The surface we are covering is a patchwork of loops on a bacterial pentapeptide repeat-containing protein. It offers exposed tryptophans, small hydrophobic patches and a scattering of charged side chains.

Here is the target: MEGEDAVEKLLSGYAQGVRDFSGSDLSGKELYQVVLPGIILANAAIVQSDLCETALSSSDFTEADLSRTSLIEADLRWANLRESNLTDASLIGADLRWANLQNACLRKTDLTGADLIGAVLTGVDLSETILDSVRWSPSDKKAD

And here is our starting binder, a 64-residue helical miniprotein: NKEDAKEEILEVMEKLAEAYVSGDEEEYIKYLDKFTKLMRDNIDDFDIDELDDIFEEMEEEIKQ

This is the structural model for those sequences.
């Protein structure tokens, strides 16, 4: 019940031009196919949520908790995911071109089929990440 | 004004491409952060499709 109010407030505010929703609690919410380019969700709790096919280009998820969230086929081009928690998240088929993932946690994250061309992965440990069919920049084949 | 912001974004995109081609990761991160912030600050003023063609050209250079 509280969560539906949070999504309703976010969508209403975004429609009115509000972009900064830092620190929001959207855990356990459904935002499937919602269009939110440029949204600021820094430090937000977005745990175990459905963000499949969401338009999130140029969004800011700095230090957000996205653990166990589905971002399947989400548009995250130019997104700031620095220091975010993506543990157990699904990003199958997500568009992460030119995203900043510096120091993000990708433990048990499923990036199958994701597009990472131009993405920054400095400080990311990929040893427990699923990387089948990922599109890489040539520079990302190295540890730094 | 809108044209000034677009000009600044295009200038930053050129620097981003130069940093990628030269292999300068520190410069790449610097200009990627600057680009992303400029886009977000002006998200209602831009036609993202207009910029996408330029990023497609950058993508082709990256693949080489």
């Amino acid at each position: 019940m509280e969560g539906e109010d949070a999504v309703e407030k976010l969508l209403s505010g975004y429609a009115q031009g509000v972009r900064d929703f830092s620190g929001s609690d959207l855990s356990g919410k459904e935002l499937y196919q919602v269009v939110l380019p440029g949204i600021i969700l820094a430090n937000a709790a977005i745990v175990q949520s459905d963000l499949c096919e969401t338009a999130l280009s140029s969004s800011d998820f700095t230090e957000a908790d996205l653990s166990r969230t589905s971002l399947i086929e989400a548009d995250l081009r130019w997104a700031n995911l620095r220091e975010s928690n993506l543990t157990d998240a699904s990003l199958i088929g997500a568009d992460l071109r030119w995203a900043n993932l510096q120091n993000a946690c990708l433990r048990k994250t499923d990036l199958t089929g994701a597009d990472l061309i131009g993405a920054v992965l400095t400080g990311v440990d990929l040893s427990e990440t699923i990387l089948d069919s990922v599109r890489w920049s040539p520079s990302d084949k190295k540890a730094d | 004004n809108k044209e000034d912001a677009k000009e600044e974004i295009l200038e930053v995109m050129e620097k981003l491409a130069e940093a990628y081609v030269s292999g300068d990761e520190e410069e790449y991160i610097k200009y990627l952060d600057k680009f992303t912030k400029l886009m977000r600050d002006n998200i209602d003023d831009f036609d993202i499709d207009e910029l996408d063609d330029i990023f497609e050209e950058m993508e082709e250079e990256i693949k080489q």

All the structures and binding outcomes that follow are computed, and none is measured.

The binder's second helix lies across the site, running from the target's V120 and T122, past W98 and W78, to G38 and R19. Its third helix runs back alongside the same tryptophans and meets the target's R77, R97 and R135. In each round, a script makes one or more swaps in the best design so far, which we call the template.

## Round 1: K63E

With K63E, predicted affinity stays about where the template has it. The binder's K63, at the end of helix 3, sits near the target's R135, positive beside positive. Glutamate removes that pairing but only grazes the target's R135 and P138, so there seems little to gain. We keep the lysine.

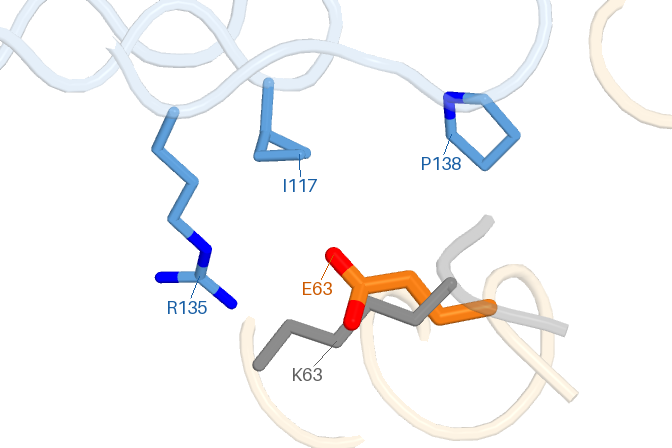
K63E near the target's I117, R135 and P138, with the old side chain in gray, the new one in orange and target residues in blue. These views use one predicted model apiece and draw its polar contacts as dashes; the text counts only contacts that most of the models share.

## Round 2: E59W

With E59W, the binder is predicted to grip the target about as well as before. On helix 3, E59 forms salt bridges with the target's R97 and R135 and touches I117, but also lies near the negative D115. Tryptophan trades those charge interactions for packing against the target's W98, I117 and G118, while the binder's E56 picks up R97. It looks like an even trade, and the template stands.

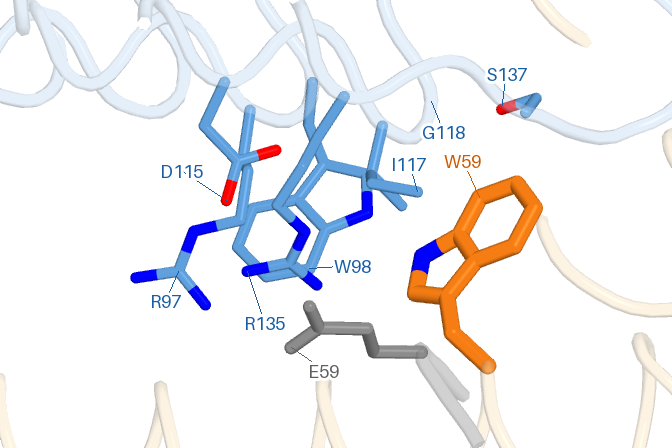
E59W among the target's R97, W98, I117, G118 and R135.

## Round 3: R40H

With R40H in place, modelled binding is weaker than for the template. The binder's R40, on helix 2, lies against the target's G38, I40 and D60 and hydrogen-bonds to the backbone of S58. Histidine stays by G38 and I40 and bonds to the G38 backbone instead, losing S58 and D60. It probably lacks the reach, so arginine stays.

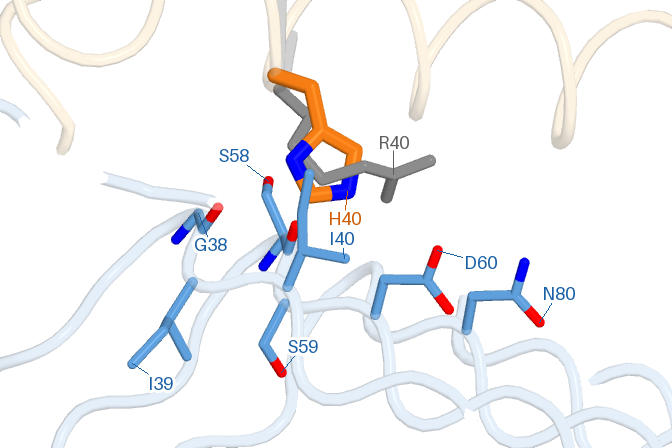
R40H beside the target's G38, I40, S58 and D60.

## Round 4: I29L

Predicted affinity falls with I29L. The binder's I29, on helix 2, rests against the target's Q102 and V120. Leucine has the same atoms, branched differently, yet the binder no longer settles into a reliable position. Shape may matter here, though we have no new contacts to check that against. We keep isoleucine.

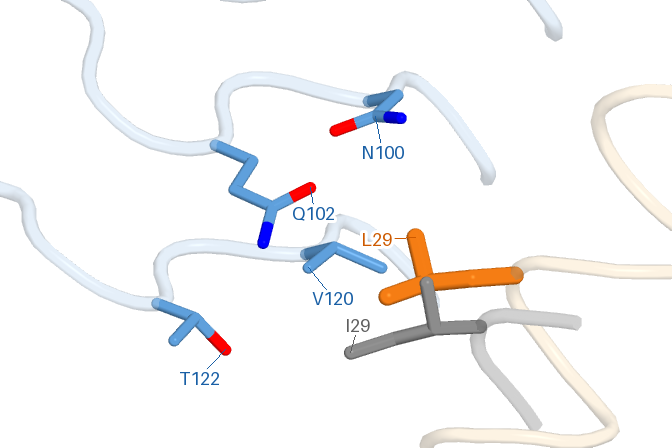
I29L with the target's N100, Q102, V120 and T122.

## Round 5: T36A

With T36A, the binder is expected to grip the target better. Threonine and alanine both touch the target's W78 from the middle of helix 2, and elsewhere the binder's E59 no longer sits near the target's D115. Alanine favors a helix, and its small size may let this one nestle against the tryptophan, although the contacts do not establish that. T36A enters the template.

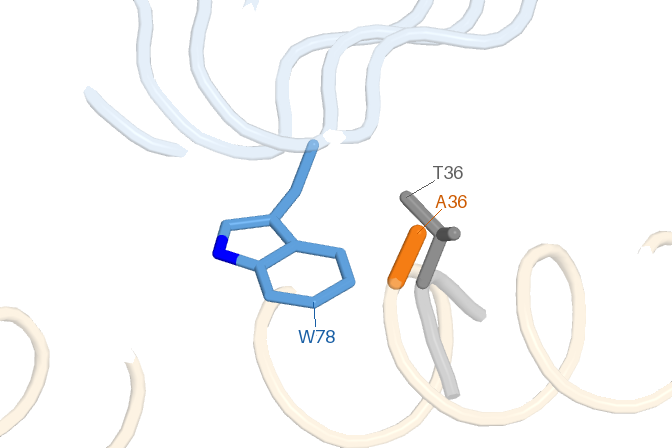
T36A against the target's W78.

## Round 6: E59D

With E59D in place, predicted binding is weaker. In this template, the binder's E59 forms a salt bridge with the target's R97 and leans on W98. Aspartate, one carbon shorter, only brushes the target's R97 and I117. We may be keeping a charge, and a poorer helix former, without the contacts that pay for it. The swap is dropped.

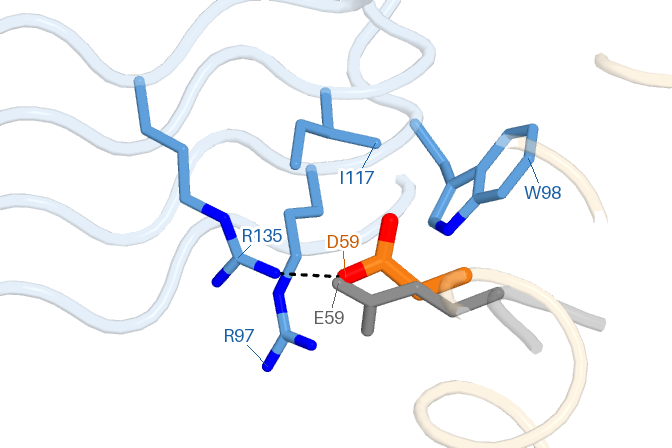
E59D near the target's R97, W98, I117 and R135.

## Round 7: L32A

Computed affinity drops sharply with L32A. The binder's L32 sits on helix 2 at the center of the interface, touching the target's W98, N100 and V120. With alanine, no dependable bound arrangement emerges. Presumably a lone methyl group leaves too much of that space empty. The template is unchanged.

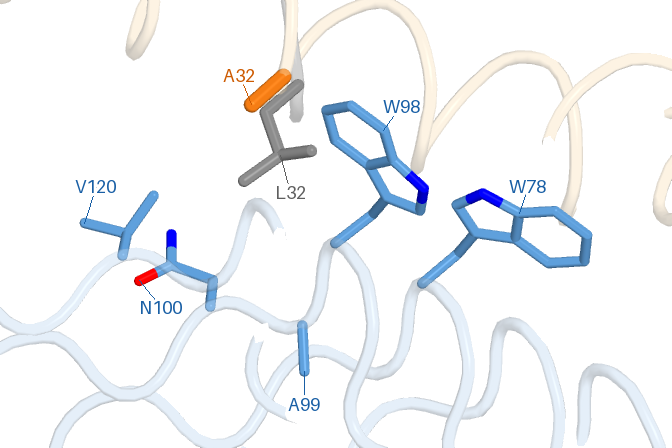
L32A with the target's W78, W98, N100 and V120.

## Round 8: L32R

With L32R, the binder is predicted to grip the target far better. Where leucine offers only nonpolar contact, arginine hydrogen-bonds to the backbones of the target's W78 and W98 while lying against W78 and N100. On helix 3, the binder's I48 and D52 also gain contacts with the target's R77 and W78, respectively.

Backbone carbonyls in loops can be free to accept hydrogen bonds, and arginine carries several donors on a long arm. Tying the two tryptophan loops together is the likely source of the gain. We carry L32R forward.

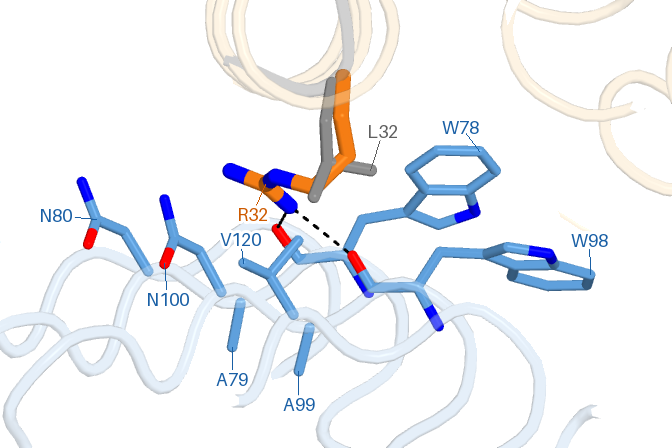
L32R among the target's W78, N80, W98, N100 and V120.

## Round 9: E59V

With E59V in place, modelled binding is stronger than for the template. By now the binder's E59 has no lasting contact with the target, and valine makes none either. The contacts therefore do not explain this result. Valine joins the template.

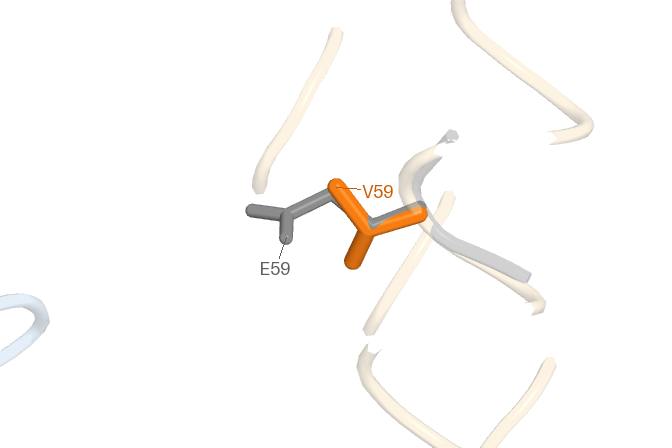
E59V, with no target residue close enough to be drawn.

## Round 10: R32F, A36F, M39V and I48T

Predicted affinity is greatly diminished with R32F, A36F, M39V and I48T together. Phenylalanine at binder position 32 still touches the target's W78 and N100 but cannot make the backbone hydrogen bonds. The binder's F36 and V39 lose the contact their predecessors have with the target's W78, with F36 now against S58, S59, D60 and N80. On helix 3, T48 leaves the target's R77 and W78 to bond with S57.

The binder's R40 gains a salt bridge to the target's D60, but the loosened hold around W78 plausibly outweighs it. We cannot single out a swap, and we keep none.

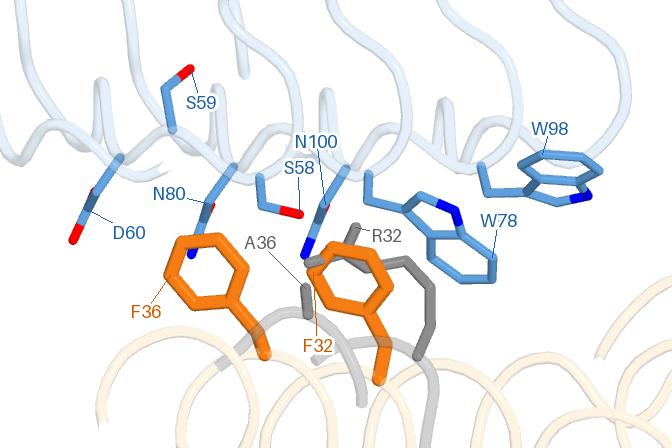
R32F and A36F near the target's S58, D60, W78, N80, W98 and N100.

## Round 11: N1D, A5K, L16A and D52T

With N1D, A5K, L16A and D52T, the binder is expected to grip the target better. Binder positions 1 and 5 have no steady contact before or after. L16A, on helix 1, gives up touching the target's W78, and D52T, on helix 3, loses a salt bridge to R77 but keeps a hydrogen bond to W78.

Meanwhile, the binder's E56 gains a hydrogen bond and packing with the target's W98, and its Y20 takes over from Y28 in lying against the target's G118. A small resettling may account for the gain, but no swap can claim it alone. All four enter the template.

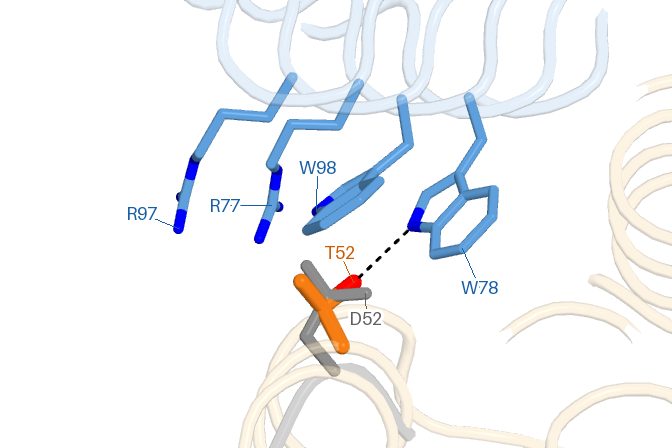
D52T near the target's R77, W78, R97 and W98.

## Round 12: Y28R

With Y28R in place, predicted binding is about the same. The binder's Y28, on helix 2, hydrogen-bonds to the backbone of the target's G118 and touches V120. Arginine does both and adds a bond to the A119 backbone. Either long donor seems to serve, and we stay with tyrosine.

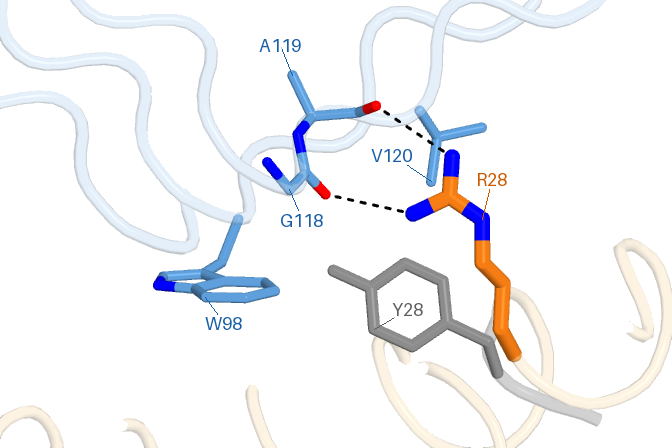
Y28R beside the target's G118, A119 and V120.

## Round 13: A19G

Computed affinity holds steady with A19G. This binder position is on helix 1, and neither residue keeps up a contact with the target. Glycine often destabilizes a helix, but no cost shows here. Alanine remains.

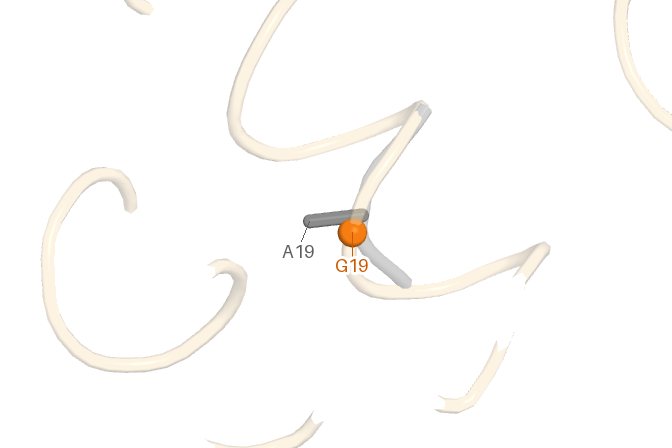
A19G, with no target residue near enough to show.

## Round 14: I29A, A36M, D49N and E56L

With I29A, A36M, D49N and E56L, the binder is predicted to grip the target far worse. It finds no convincing placement, so we can only consider what the old residues do. I29 covers the target's Q102 and V120, and A36 sits against W78. The binder's D49 and E56 form salt bridges with the target's R77 and R97, and E56 also holds W98. Lost packing, crowding and lost charges could each contribute. We discard the set.

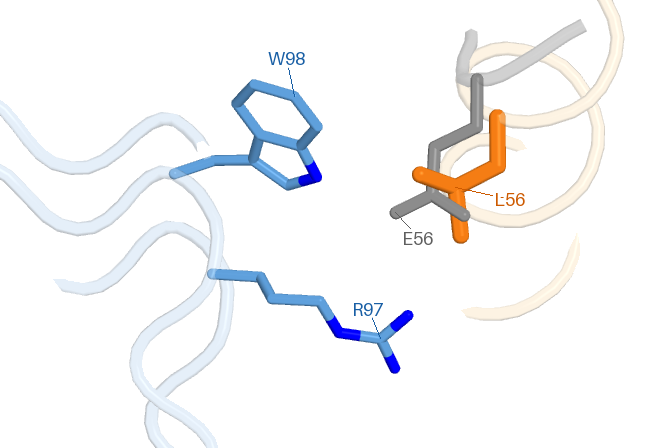
E56L with the target's R97 and W98.

## Round 15: I48V

With I48V in place, modelled binding roughly matches the template. The binder's I48, on helix 3, rests against the target's S57 and W78, while the shorter valine only skims them and their neighbors. That close fit apparently adds little. We keep isoleucine.

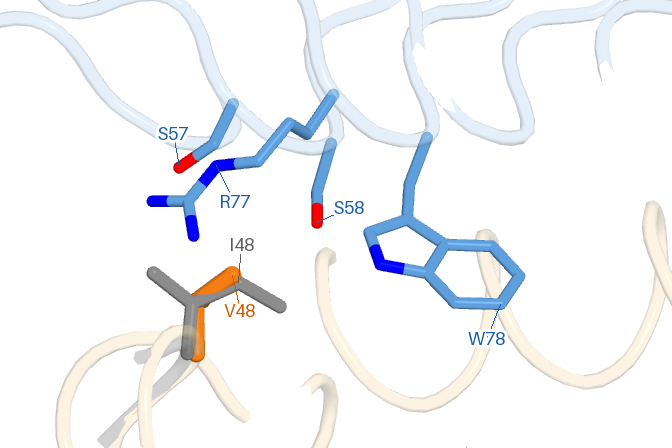
I48V near the target's S57, S58, R77 and W78.

## Round 16: R40F

Predicted affinity falls steeply with R40F. The binder's R40 spans the target's G38, I40, S58, S59 and D60, bonding to the S58 backbone. Phenylalanine keeps G38 and I40 but lies against the target's R19 instead of the polar stretch. The binder's D44 loses its salt bridge to that arginine, and its A36 loses the target's W78. As with histidine, a ring seems a poor substitute for a long, flexible donor. Arginine stays.

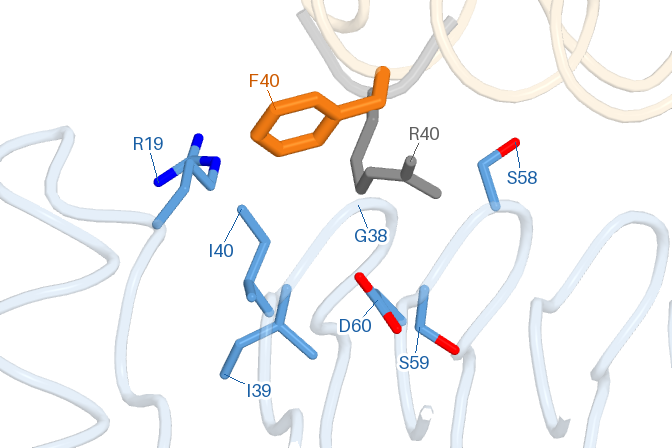
R40F among the target's R19, G38, I40, S58 and D60.

## Round 17: E25L

With E25L, the binder is expected to grip the target about the same. Near the start of helix 2, E25 hydrogen-bonds to the target's T122, which leucine merely brushes. A bond at the rim competes with water and may be worth little. The template stands.

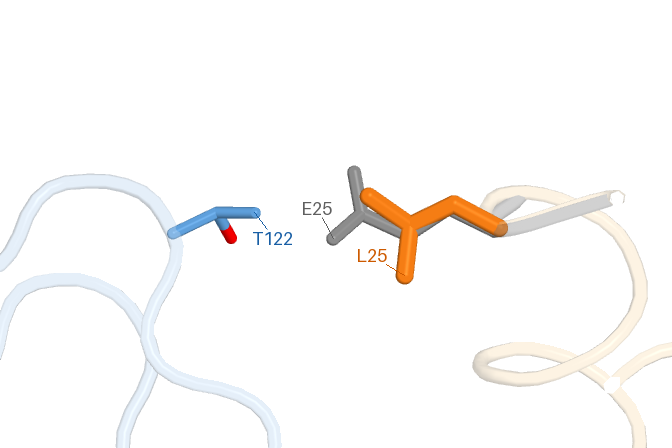
E25L beside the target's T122.

## Round 18: D49Y

With D49Y in place, predicted binding is essentially unchanged. On helix 3, the binder's D49 forms a salt bridge with the target's R77, and tyrosine lies against that arginine instead. A few other contacts shift, including the binder's I48 leaving the target's W78 and gaining S58. Aromatic rings pair well with arginine, which may offset the lost charge. We keep aspartate.

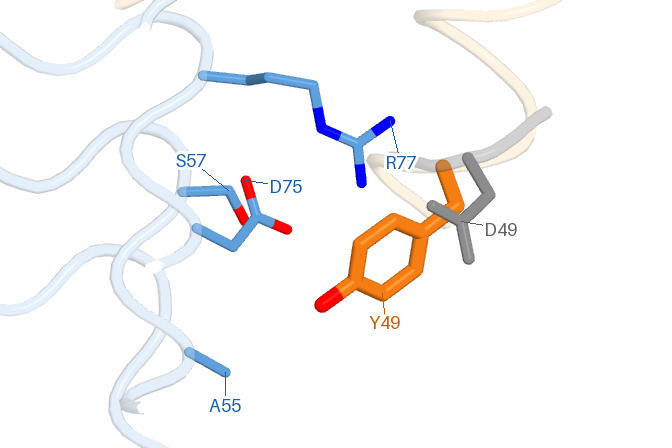
D49Y near the target's S57, D75 and R77.

## Round 19: Y20R, R32H, D44M and E56D

Computed affinity is far lower with Y20R, R32H, D44M and E56D. On helix 1, the binder's R20 trades a hydrogen bond to the target's S137 for a salt bridge to D140. Its H32 keeps the backbone bond to the target's W98 but loses the one to W78. M44 gives up the salt bridge to the target's R19, and D56 gives up the one to R97.

The binder's D33, A36 and R40 lose contacts too. The damage is spread too widely to pin on one swap, and none is kept.

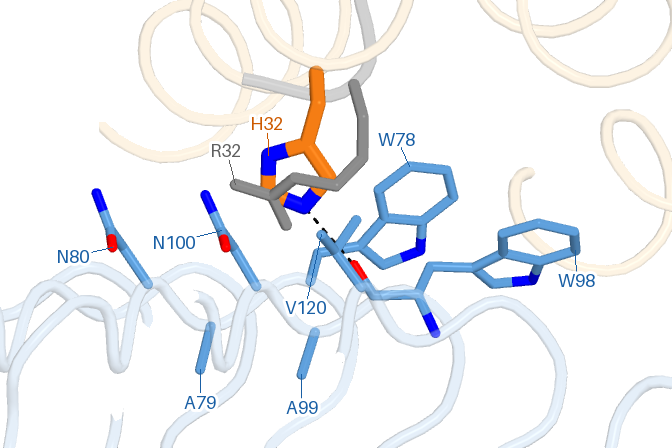
R32H among the target's W78, W98, A99 and N100.

## What this target wants

Our best design is the template from round 11, carrying N1D, A5K, L16A, L32R, T36A, D52T and E59V. It is predicted to bind far better than the start, with a confidently modelled interface.

Here is its sequence: DKEDKKEEILEVMEKAAEAYVSGDEEEYIKYRDKFAKLMRDNIDDFDIDELTDIFEEMVEEIKQ

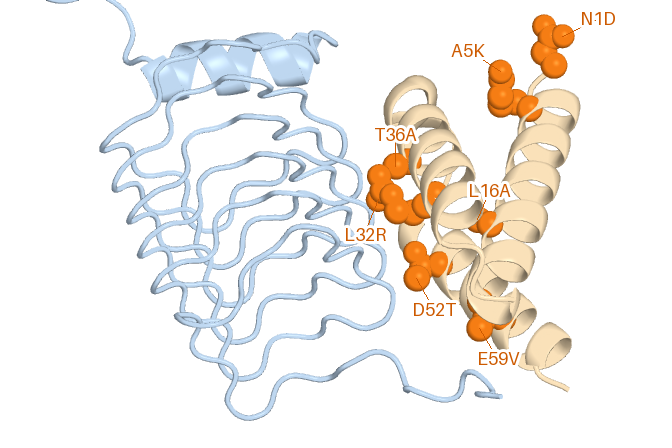
The final complex, with the target in pale blue, the binder in pale orange and the side chains that differ from the start as orange spheres.

The predictions favor a binder anchored by two arginines on helix 2. R32 bridges the backbones of the target's W78 and W98, and R40 reaches the backbone of its S58. Around them, the predictions favor alanine at binder position 36, against the target's W78, and isoleucine at 29, against its Q102 and V120.

The binder's Y20, F35, T52, F55 and E56 complete the cover over the tryptophans, while its D44, D49 and E56 meet the target's R19, R77 and R97, though most of these are never tested alone. Binder positions 25, 28, 48, 49 and 63 each tolerate the single swap tried there. Valine is favored at 59, for no reason visible in the contacts.

What the predictions discourage is alanine at binder position 32, a ring at 40 and even leucine at 29. Rings at 32 and bulk at 36 are also suspect, though we see them only alongside other swaps. Above all, they favor side chains that reach the backbone of the target's loops while the helix sits close against its tryptophans.